Researcher: The target is a PTS EIIB type-3 domain-containing protein from Enterococcus, with this sequence: MKKELVLGNDQMKEKQIIVFGVTSMSTDSTLYTNLLVTKMNNFAKKQHLLVHVDMQSISKLEQFAKTADVILLSPELSSMKETIIKEYPTKIIEVIDMKDYGLLNAENILKKFLITKLEKK

The starting design is a 94-residue minibinder: DDEDDAAFLARLSPIERFAAENYAYLIAVGNEDVLRELRREGADALVRAFDRWRRELRRLLLRGDPSEEELRRFFARARREILAILAADRAARQ

Structure prediction before any mutation:
């Protein structure tokens, strides 16, 4: 399994992060996920991080996973993590911590990903 | 605070601890299996509180763009109430 990104090139290219959830666009959970993604993008802009965050339904995983550098799974999808790792072994795949998702802790979510990248050679 | 909470949470049942640790997620997204298990253990006061908090959060979100402070205050109140409910349950078991 490969999750590594070339550090120098990664700093110069915008990374695409996709948050997958079990939602329709008109449900309360879809609204909440959209608020989380908005906060993540706002934090990234404020900190001049070269990342962009989108959200998609998990039903569109096959359609959108190839465009993602990082696949983030909403907590209710945690049981799918190992299957998705097997299908996309070169992607970074993480499950959002329930506490961070619920509290909309966008900074902590992004920092956990960045710290993981910095610890790899 | 976090250390005191951890000691208190460690003495709860597994489902009560899960609900207290993940309360903001359970309010925002919900989980029928968790609520069902809480009912099976007789935690009806906590289940009713989750139903109330979910309705209140929905109202907050539908009014439009809640501020970070509004969300922080909402979840801080919910956390305080959760700890109070669970503490009352422990006192009743003694």

How does it sit on the target?

Modeller: All structures and binding effects here are computed predictions, not measurements. On the binder's second helix, Tyr25 lies against target Pro75, Met98 and Tyr101 and hydrogen-bonds to Glu76. Around it, Phe18 and Asn22 meet target Met98, Ala24 meets target Gly102 and Leu103, Ala28 touches target Tyr32, and Val29 touches target Tyr101.

From the binder's fourth helix, Leu57 and Leu61 also reach target Tyr32, while Arg58 forms a salt bridge with target Asp28. From the fifth, Glu68 pairs with target Lys39 and Phe75 rests on target Leu103.

Researcher: I need a binder at least as good as this baseline. Does A24P/N31A clear that bar?

Modeller: No, it is predicted to fall far short. Binder Ala24 normally touches target Gly102 and Leu103, while Asn31, in a loop, has no consistent partner. The variant cannot be placed reliably on the target, so contacts cannot tell us which substitution is responsible.

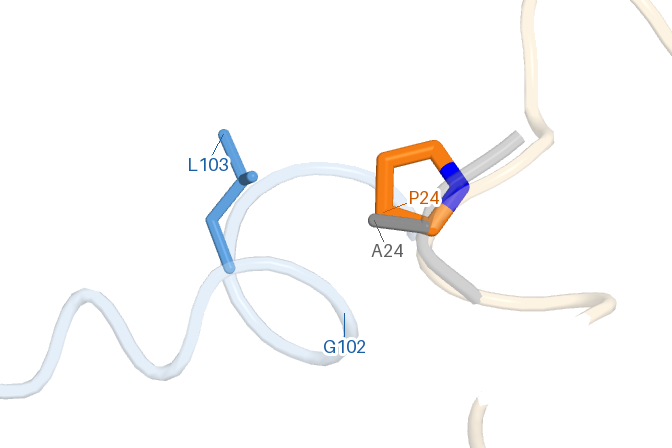
A24P is shown with the old side chain gray, the new one orange, and target Gly102 and Leu103 blue. Here and below, any dashes link polar atoms that lie close in one sampled model; some don't hold up in repeat predictions, and the text doesn't count them.

Researcher: Would ordering A24P/V29F/F75R give me a better binder?

Modeller: Yes, a better one by prediction, and it becomes the baseline. Where Val29 reaches only target Tyr101, Phe29 adds target Ser29 and Tyr32, plausibly filling space between the tyrosines. Pro24 and Arg75 keep their predecessors' partners, and binder Leu61, Asp65 and Pro66 gain contact with target Leu35. No substitution earns the credit alone, but proline is evidently acceptable at 24 in this company.

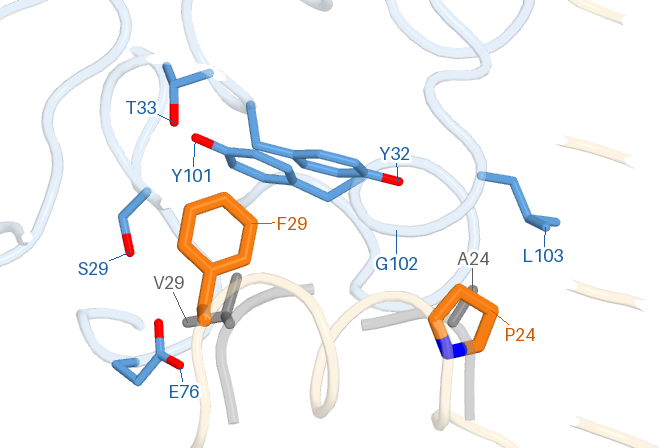
V29F and A24P are shown with target Ser29, Tyr32, Tyr101, Gly102 and Leu103.

Researcher: Would F18W/L57F be preferred over that baseline?

Modeller: No, the baseline is expected to bind far better. Its Phe18 rests on target Met98 and its Leu57 on target Tyr32. Enlarging both leaves no convincing bound arrangement, perhaps because the new rings crowd the interface.

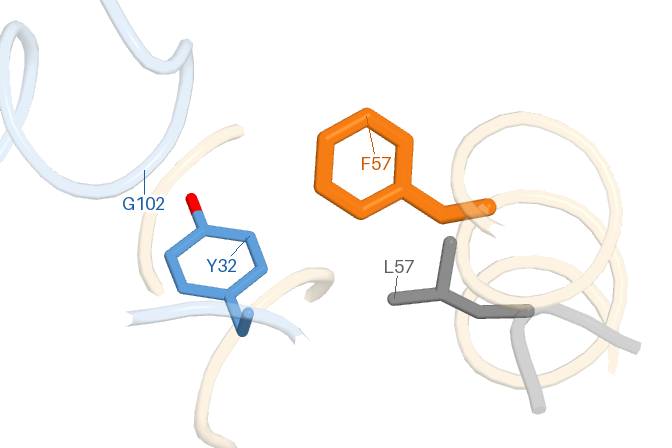
L57F is shown with target Tyr32 and Gly102.

Researcher: Does P24Y/D65Y strengthen the binder's hold?

Modeller: No, predicted binding gets much weaker. Binder Pro24 sits against target Gly102 and Leu103, and binder Asp65 against target Leu35, but the variant finds no dependable fit. Glycine allows a close approach, which a bulky tyrosine at 24 might obstruct.

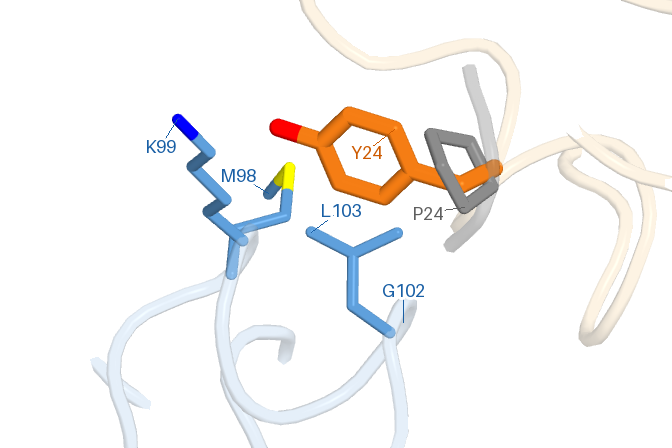
P24Y is shown with target Met98, Lys99, Gly102 and Leu103.

Researcher: Does E21K/L61K bind less well than the baseline?

Modeller: Yes, far less well in the prediction, with its placement uncertain. Binder Leu61 normally nestles against target Leu31, Tyr32 and Leu35, a hydrophobic patch likely to disfavor a charge. Binder Glu21 only grazes target Lys99, though lysine there could add repulsion.

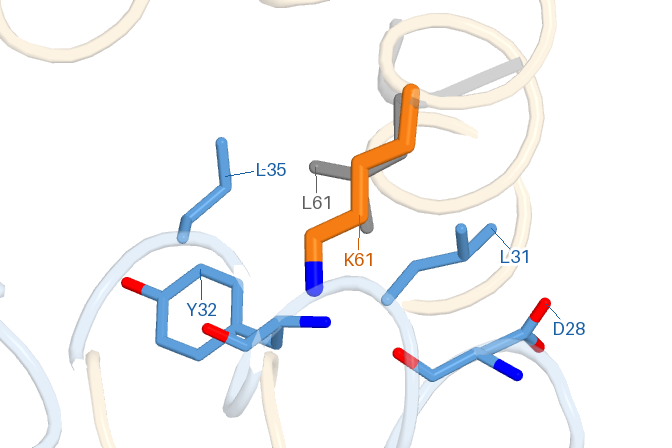
L61K, laid onto the baseline's pose, is shown with target Leu31, Tyr32 and Leu35.

Researcher: Would you expect F18M/L61K to destabilise the complex?

Modeller: Yes, I expect severe destabilisation, and no clear binding mode emerges. The binder gives up the ring beside target Met98 and again puts lysine at the hydrophobic patch. Suspicion falls on L61K, although neither variant isolates it.

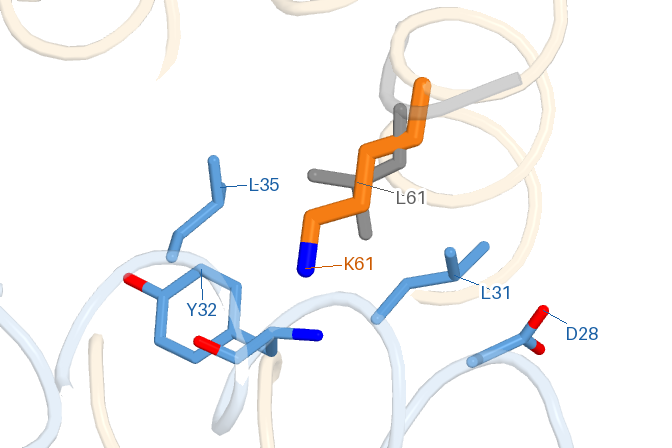
L61K, overlaid on the baseline's pose, is shown with target Asp28, Leu31, Tyr32 and Leu35.

Researcher: Is F8L/L62R at least as good as the baseline?

Modeller: Yes, it is predicted to surpass it, and both substitutions carry forward. Binder Leu62 merely brushes target Leu31, whereas Arg62 forms a salt bridge with target Asp28. That may outweigh binder Leu61 losing touch with target Leu35. Position 8 has no regular target contact either way, though it could contribute indirectly.

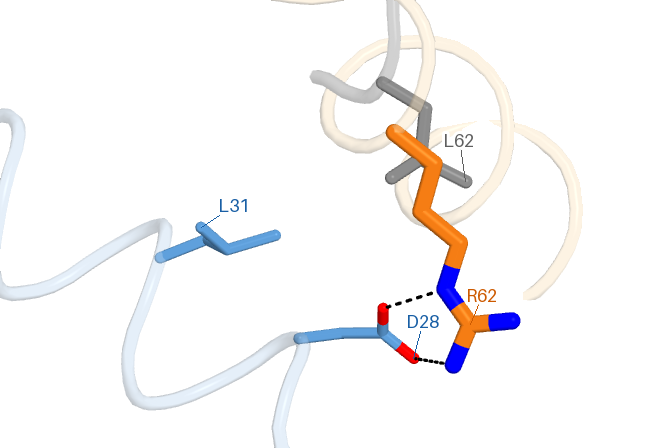
L62R is shown with target Asp28 and Leu31.

Researcher: Would ordering F29M/P66K improve on what I have now?

Modeller: No, it is modelled as about equivalent, so the baseline stays. Binder Met29 touches target Met25, Ser29, Tyr32 and Tyr101, as Phe29 now does, and Lys66 preserves the loop's contact with target Leu35. Hydrophobic bulk may matter more at 29 than aromaticity.

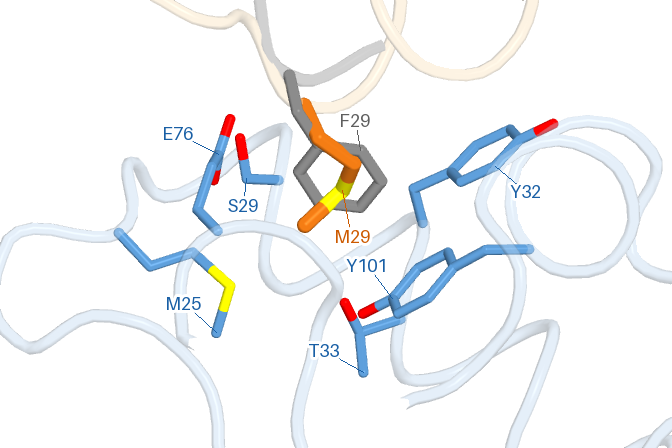
F29M is shown with target Met25, Ser29, Tyr32 and Tyr101.

Researcher: Would N22S/R75F be preferred for engaging the target?

Modeller: No, the predictions strongly prefer the baseline, whose Asn22 meets target Met98 and whose Arg75 meets target Leu103. The variant has no trustworthy placement. Phe75 does reach that leucine in the starting design, so the shorter Ser22, or the combination, may be the difficulty.

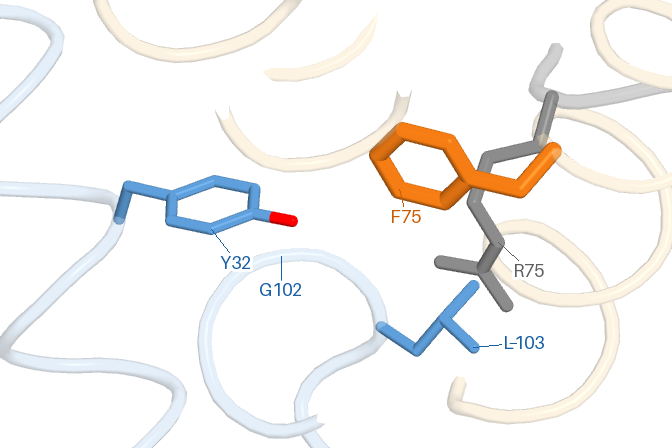
R75F is shown with target Tyr32, Gly102 and Leu103.

Researcher: Does F29G/R58P tighten the hold on the target?

Modeller: No, computed binding weakens sharply, with no settled arrangement. Glycine removes the binder's ring from beside target Tyr32 and Tyr101, and proline removes a salt bridge to target Asp28. Both can also disrupt helices, so the fold may suffer.

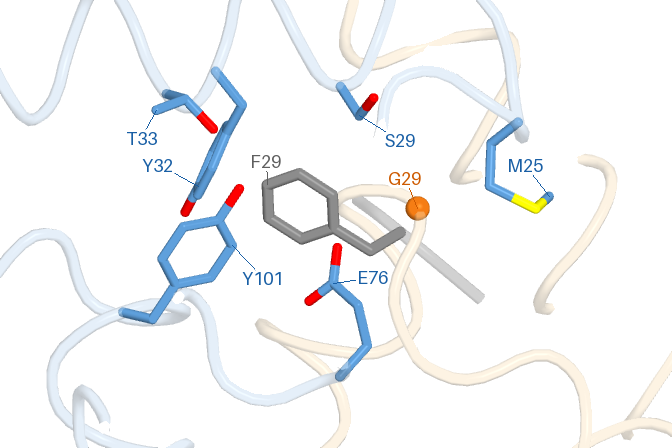
F29G is shown with target Met25, Ser29, Tyr32 and Tyr101.

Researcher: Does E21D/P66W bind less well than the baseline?

Modeller: Yes, it is predicted to bind less well. Binder Asp21 still skims target Lys99, and Trp66 touches target Leu35 as proline does, gaining no partner for its size. Binder Leu61 loses target Leu31, suggesting an unfavorable shift nearby.

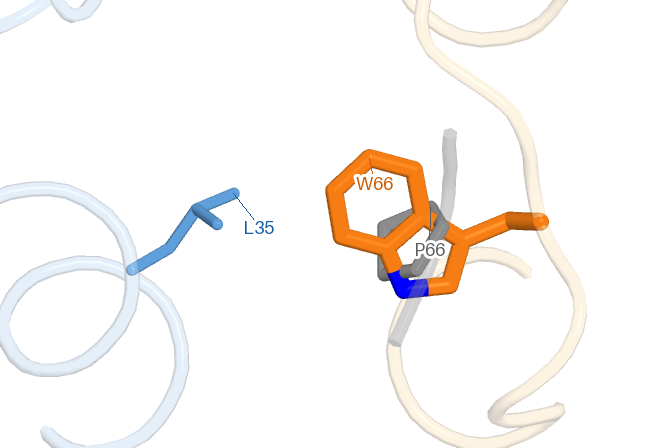
P66W is shown with target Leu35.

Researcher: Would you expect P24A/F29V/R62L to destabilise the complex?

Modeller: Yes, the modelled complex is less stable. Ala24 keeps target Gly102 but loses Leu103, Val29 retains only target Tyr101, and Leu62 trades the salt bridge to target Asp28 for contact with Leu31. These reversions support the three baseline residues as a group.

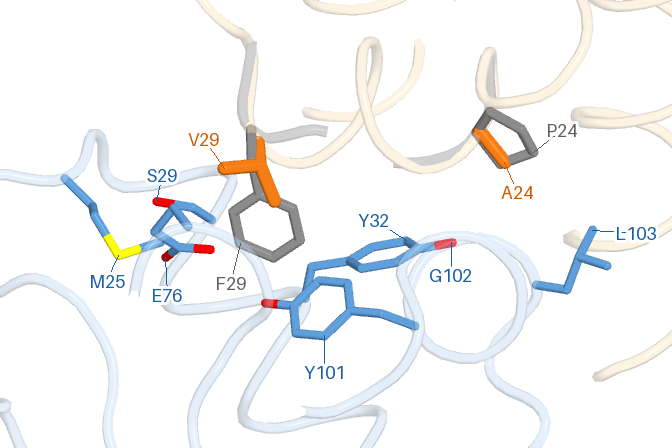
F29V and P24A are shown with target Tyr32, Tyr101, Gly102 and Leu103.

Researcher: Does Y25Q/R75F clear the bar set by the baseline?

Modeller: No, it falls far short in the prediction and cannot be positioned with confidence. Glutamine can hydrogen-bond, but lacks the ring that binder Tyr25 lays against target Pro75, Met98 and Tyr101. Replacing Arg75 beside target Leu103 may also matter, since both variants carrying R75F fare badly.

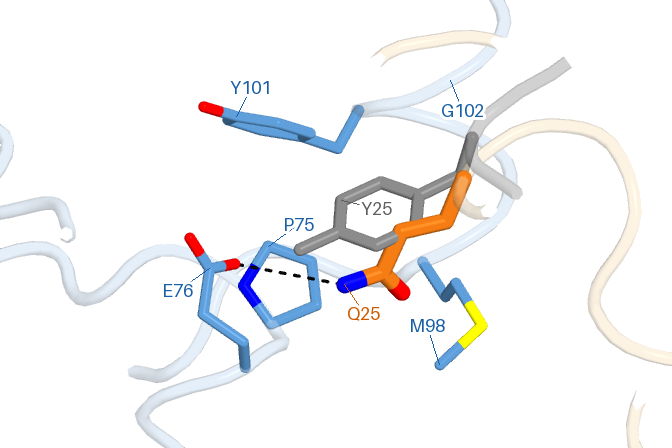
Y25Q is shown with target Pro75, Glu76, Met98 and Tyr101.

Researcher: Would I get a better binder by ordering A28T/F29R?

Modeller: No, a much worse one is predicted. Thr28 keeps alanine's contact with target Tyr32. Arg29 forms a salt bridge with target Glu76 and hydrogen bonds to target Thr33, Tyr101 and the backbone of Val22 and Ser29. Binder Tyr25 also gains a bond to that glutamate's backbone. However, position 29 loses target Met25 and Tyr32, and the new bonds may not repay the cost of stripping water from arginine.

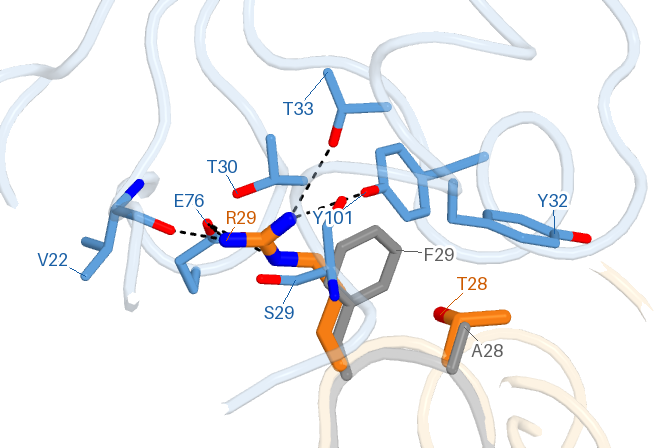
F29R and A28T are shown with target Val22, Ser29, Tyr32, Thr33, Glu76 and Tyr101.

Researcher: Would R58S/D89L be preferred over the baseline?

Modeller: Yes, it is predicted to bind better and becomes the baseline. Ser58 replaces a salt bridge to target Asp28 with a hydrogen bond. Since binder Arg62 already pairs with that aspartate, a small polar neighbor may suit it better than a second arginine. Neither residue at 89 engages the target consistently, but D89L could help through the binder's own helix.

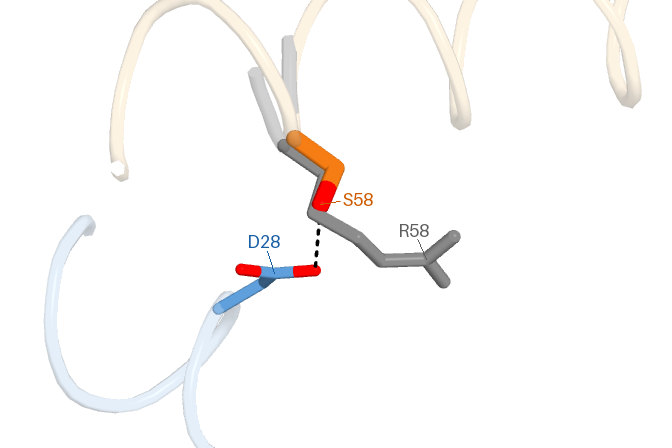
R58S is shown with target Asp28.

Researcher: Does F18Y/Y25W/A28I strengthen binding?

Modeller: No, modelled binding is far weaker. Trp25 keeps tyrosine's neighbors but loses the hydrogen bond to target Glu76, and Tyr18 hardly reaches target Met98. Ile28 adds target Asp28 and Ser29, while binder Phe29 loses target Tyr32, possibly through crowding.

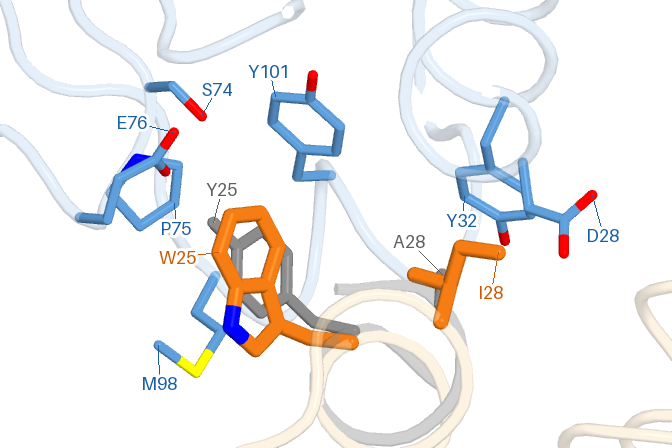
Y25W and A28I are shown with target Asp28, Tyr32, Pro75, Glu76, Met98 and Tyr101.

Researcher: Does F18W/S58L/D65Y bind less well than the baseline?

Modeller: Yes, much less well by prediction. Trp18 stays on target Met98, Tyr65 adds target Thr38 to Leu35, and binder Arg54 gains a hydrogen bond to target Ser26. But Leu58 meets target Asp28 without serine's hydrogen bond, binder Leu61 loses that aspartate, and binder Tyr25 fits less closely against target Glu76. A greasy side chain against a charge may be part of the cost.

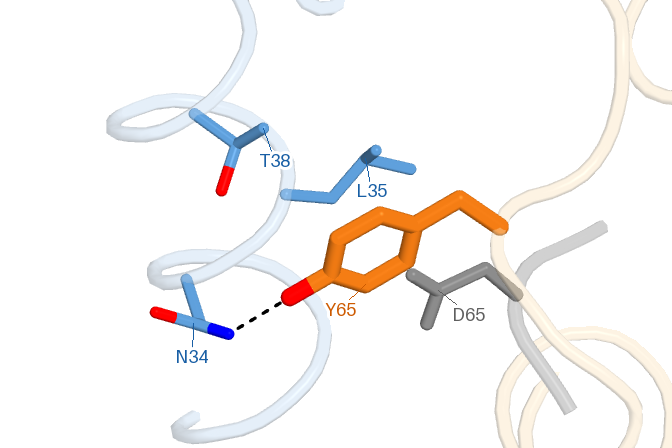
D65Y is shown with target Asn34, Leu35 and Thr38.

Researcher: Would you expect E21D/A28L/E68P to destabilise the complex?

Modeller: Yes, lower stability is expected. Pro68 gives up the salt bridge to target Lys39, while position 21 remains marginal beside target Lys99. Leu28 adds target Asp28 and Ser29, but binder Phe29 and Leu57 lose target Tyr32, and binder Asp65 loses target Leu35. As with isoleucine, bulk at 28 may displace its neighbors.

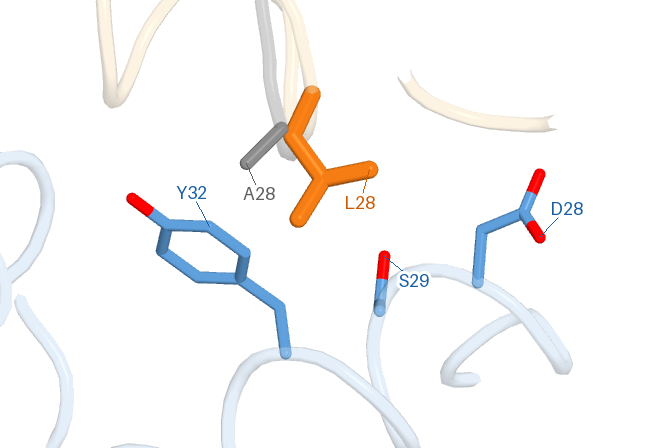
A28L is shown with target Asp28, Ser29 and Tyr32.

Researcher: Does Y25N/L57E/R62G at least match the baseline?

Modeller: No, it is predicted to fall far below it, with no credible docking. The binder loses the Tyr25 ring and Arg62's salt bridge to target Asp28, and puts a charge where Leu57 meets target Tyr32. Any of these could contribute.

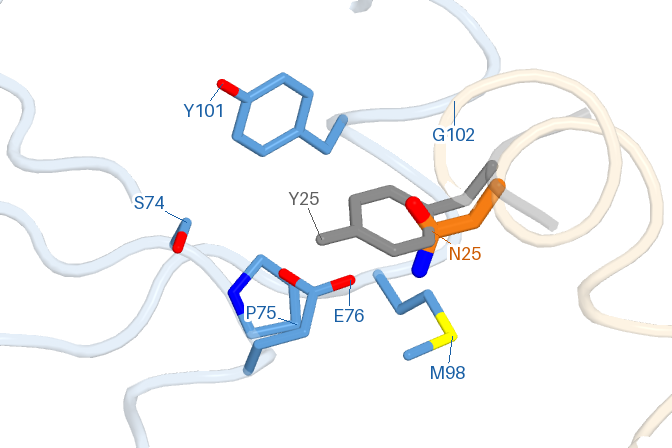
Y25N, laid onto the baseline's pose, is shown with target Pro75, Glu76, Met98 and Tyr101.

Researcher: Which design comes out best overall?

Modeller: The one carrying F8L/A24P/V29F/R58S/L62R/F75R/D89L, which has a confidently modelled interface and is predicted to bind far better than the start: DDEDDAALLARLSPIERFAAENYPYLIAFGNEDVLRELRREGADALVRAFDRWRRELSRLLRRGDPSEEELRRFRARARREILAILAALRAARQ

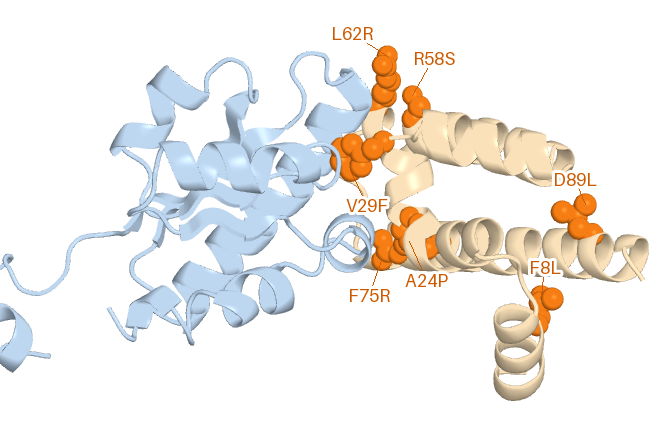
The final complex shows the target in pale blue and the binder in pale orange, with side chains that differ from the start as orange spheres.

Researcher: What does this target want from a binder?

Modeller: Because the substitutions come in groups, each position's preference is an inference. On the binder's second helix, the predictions favor Tyr25, whose ring covers target Pro75, Met98 and Tyr101 and which hydrogen-bonds to Glu76. They favor a large hydrophobic residue at 29, phenylalanine or perhaps methionine, reaching target Tyr32 and Tyr101, with a small Ala28 leaving it room. Compact Pro24 suits target Gly102, and Phe18 and Asn22 are best kept against target Met98.

Further along the binder, they favor Leu57 and Leu61 on the hydrophobic patch around target Tyr32, and Ser58 with Arg62 at target Asp28. Glu68 pairs with target Lys39, the loop at 65 and 66 covers target Leu35, and Arg75 stays on target Leu103.

The predictions argue against charges at binder positions 29, 57 and 61, extra bulk at 18, 24 and 28, and replacing Tyr25. They do not reward added contacts that come at the expense of this central packing and its polar pairings.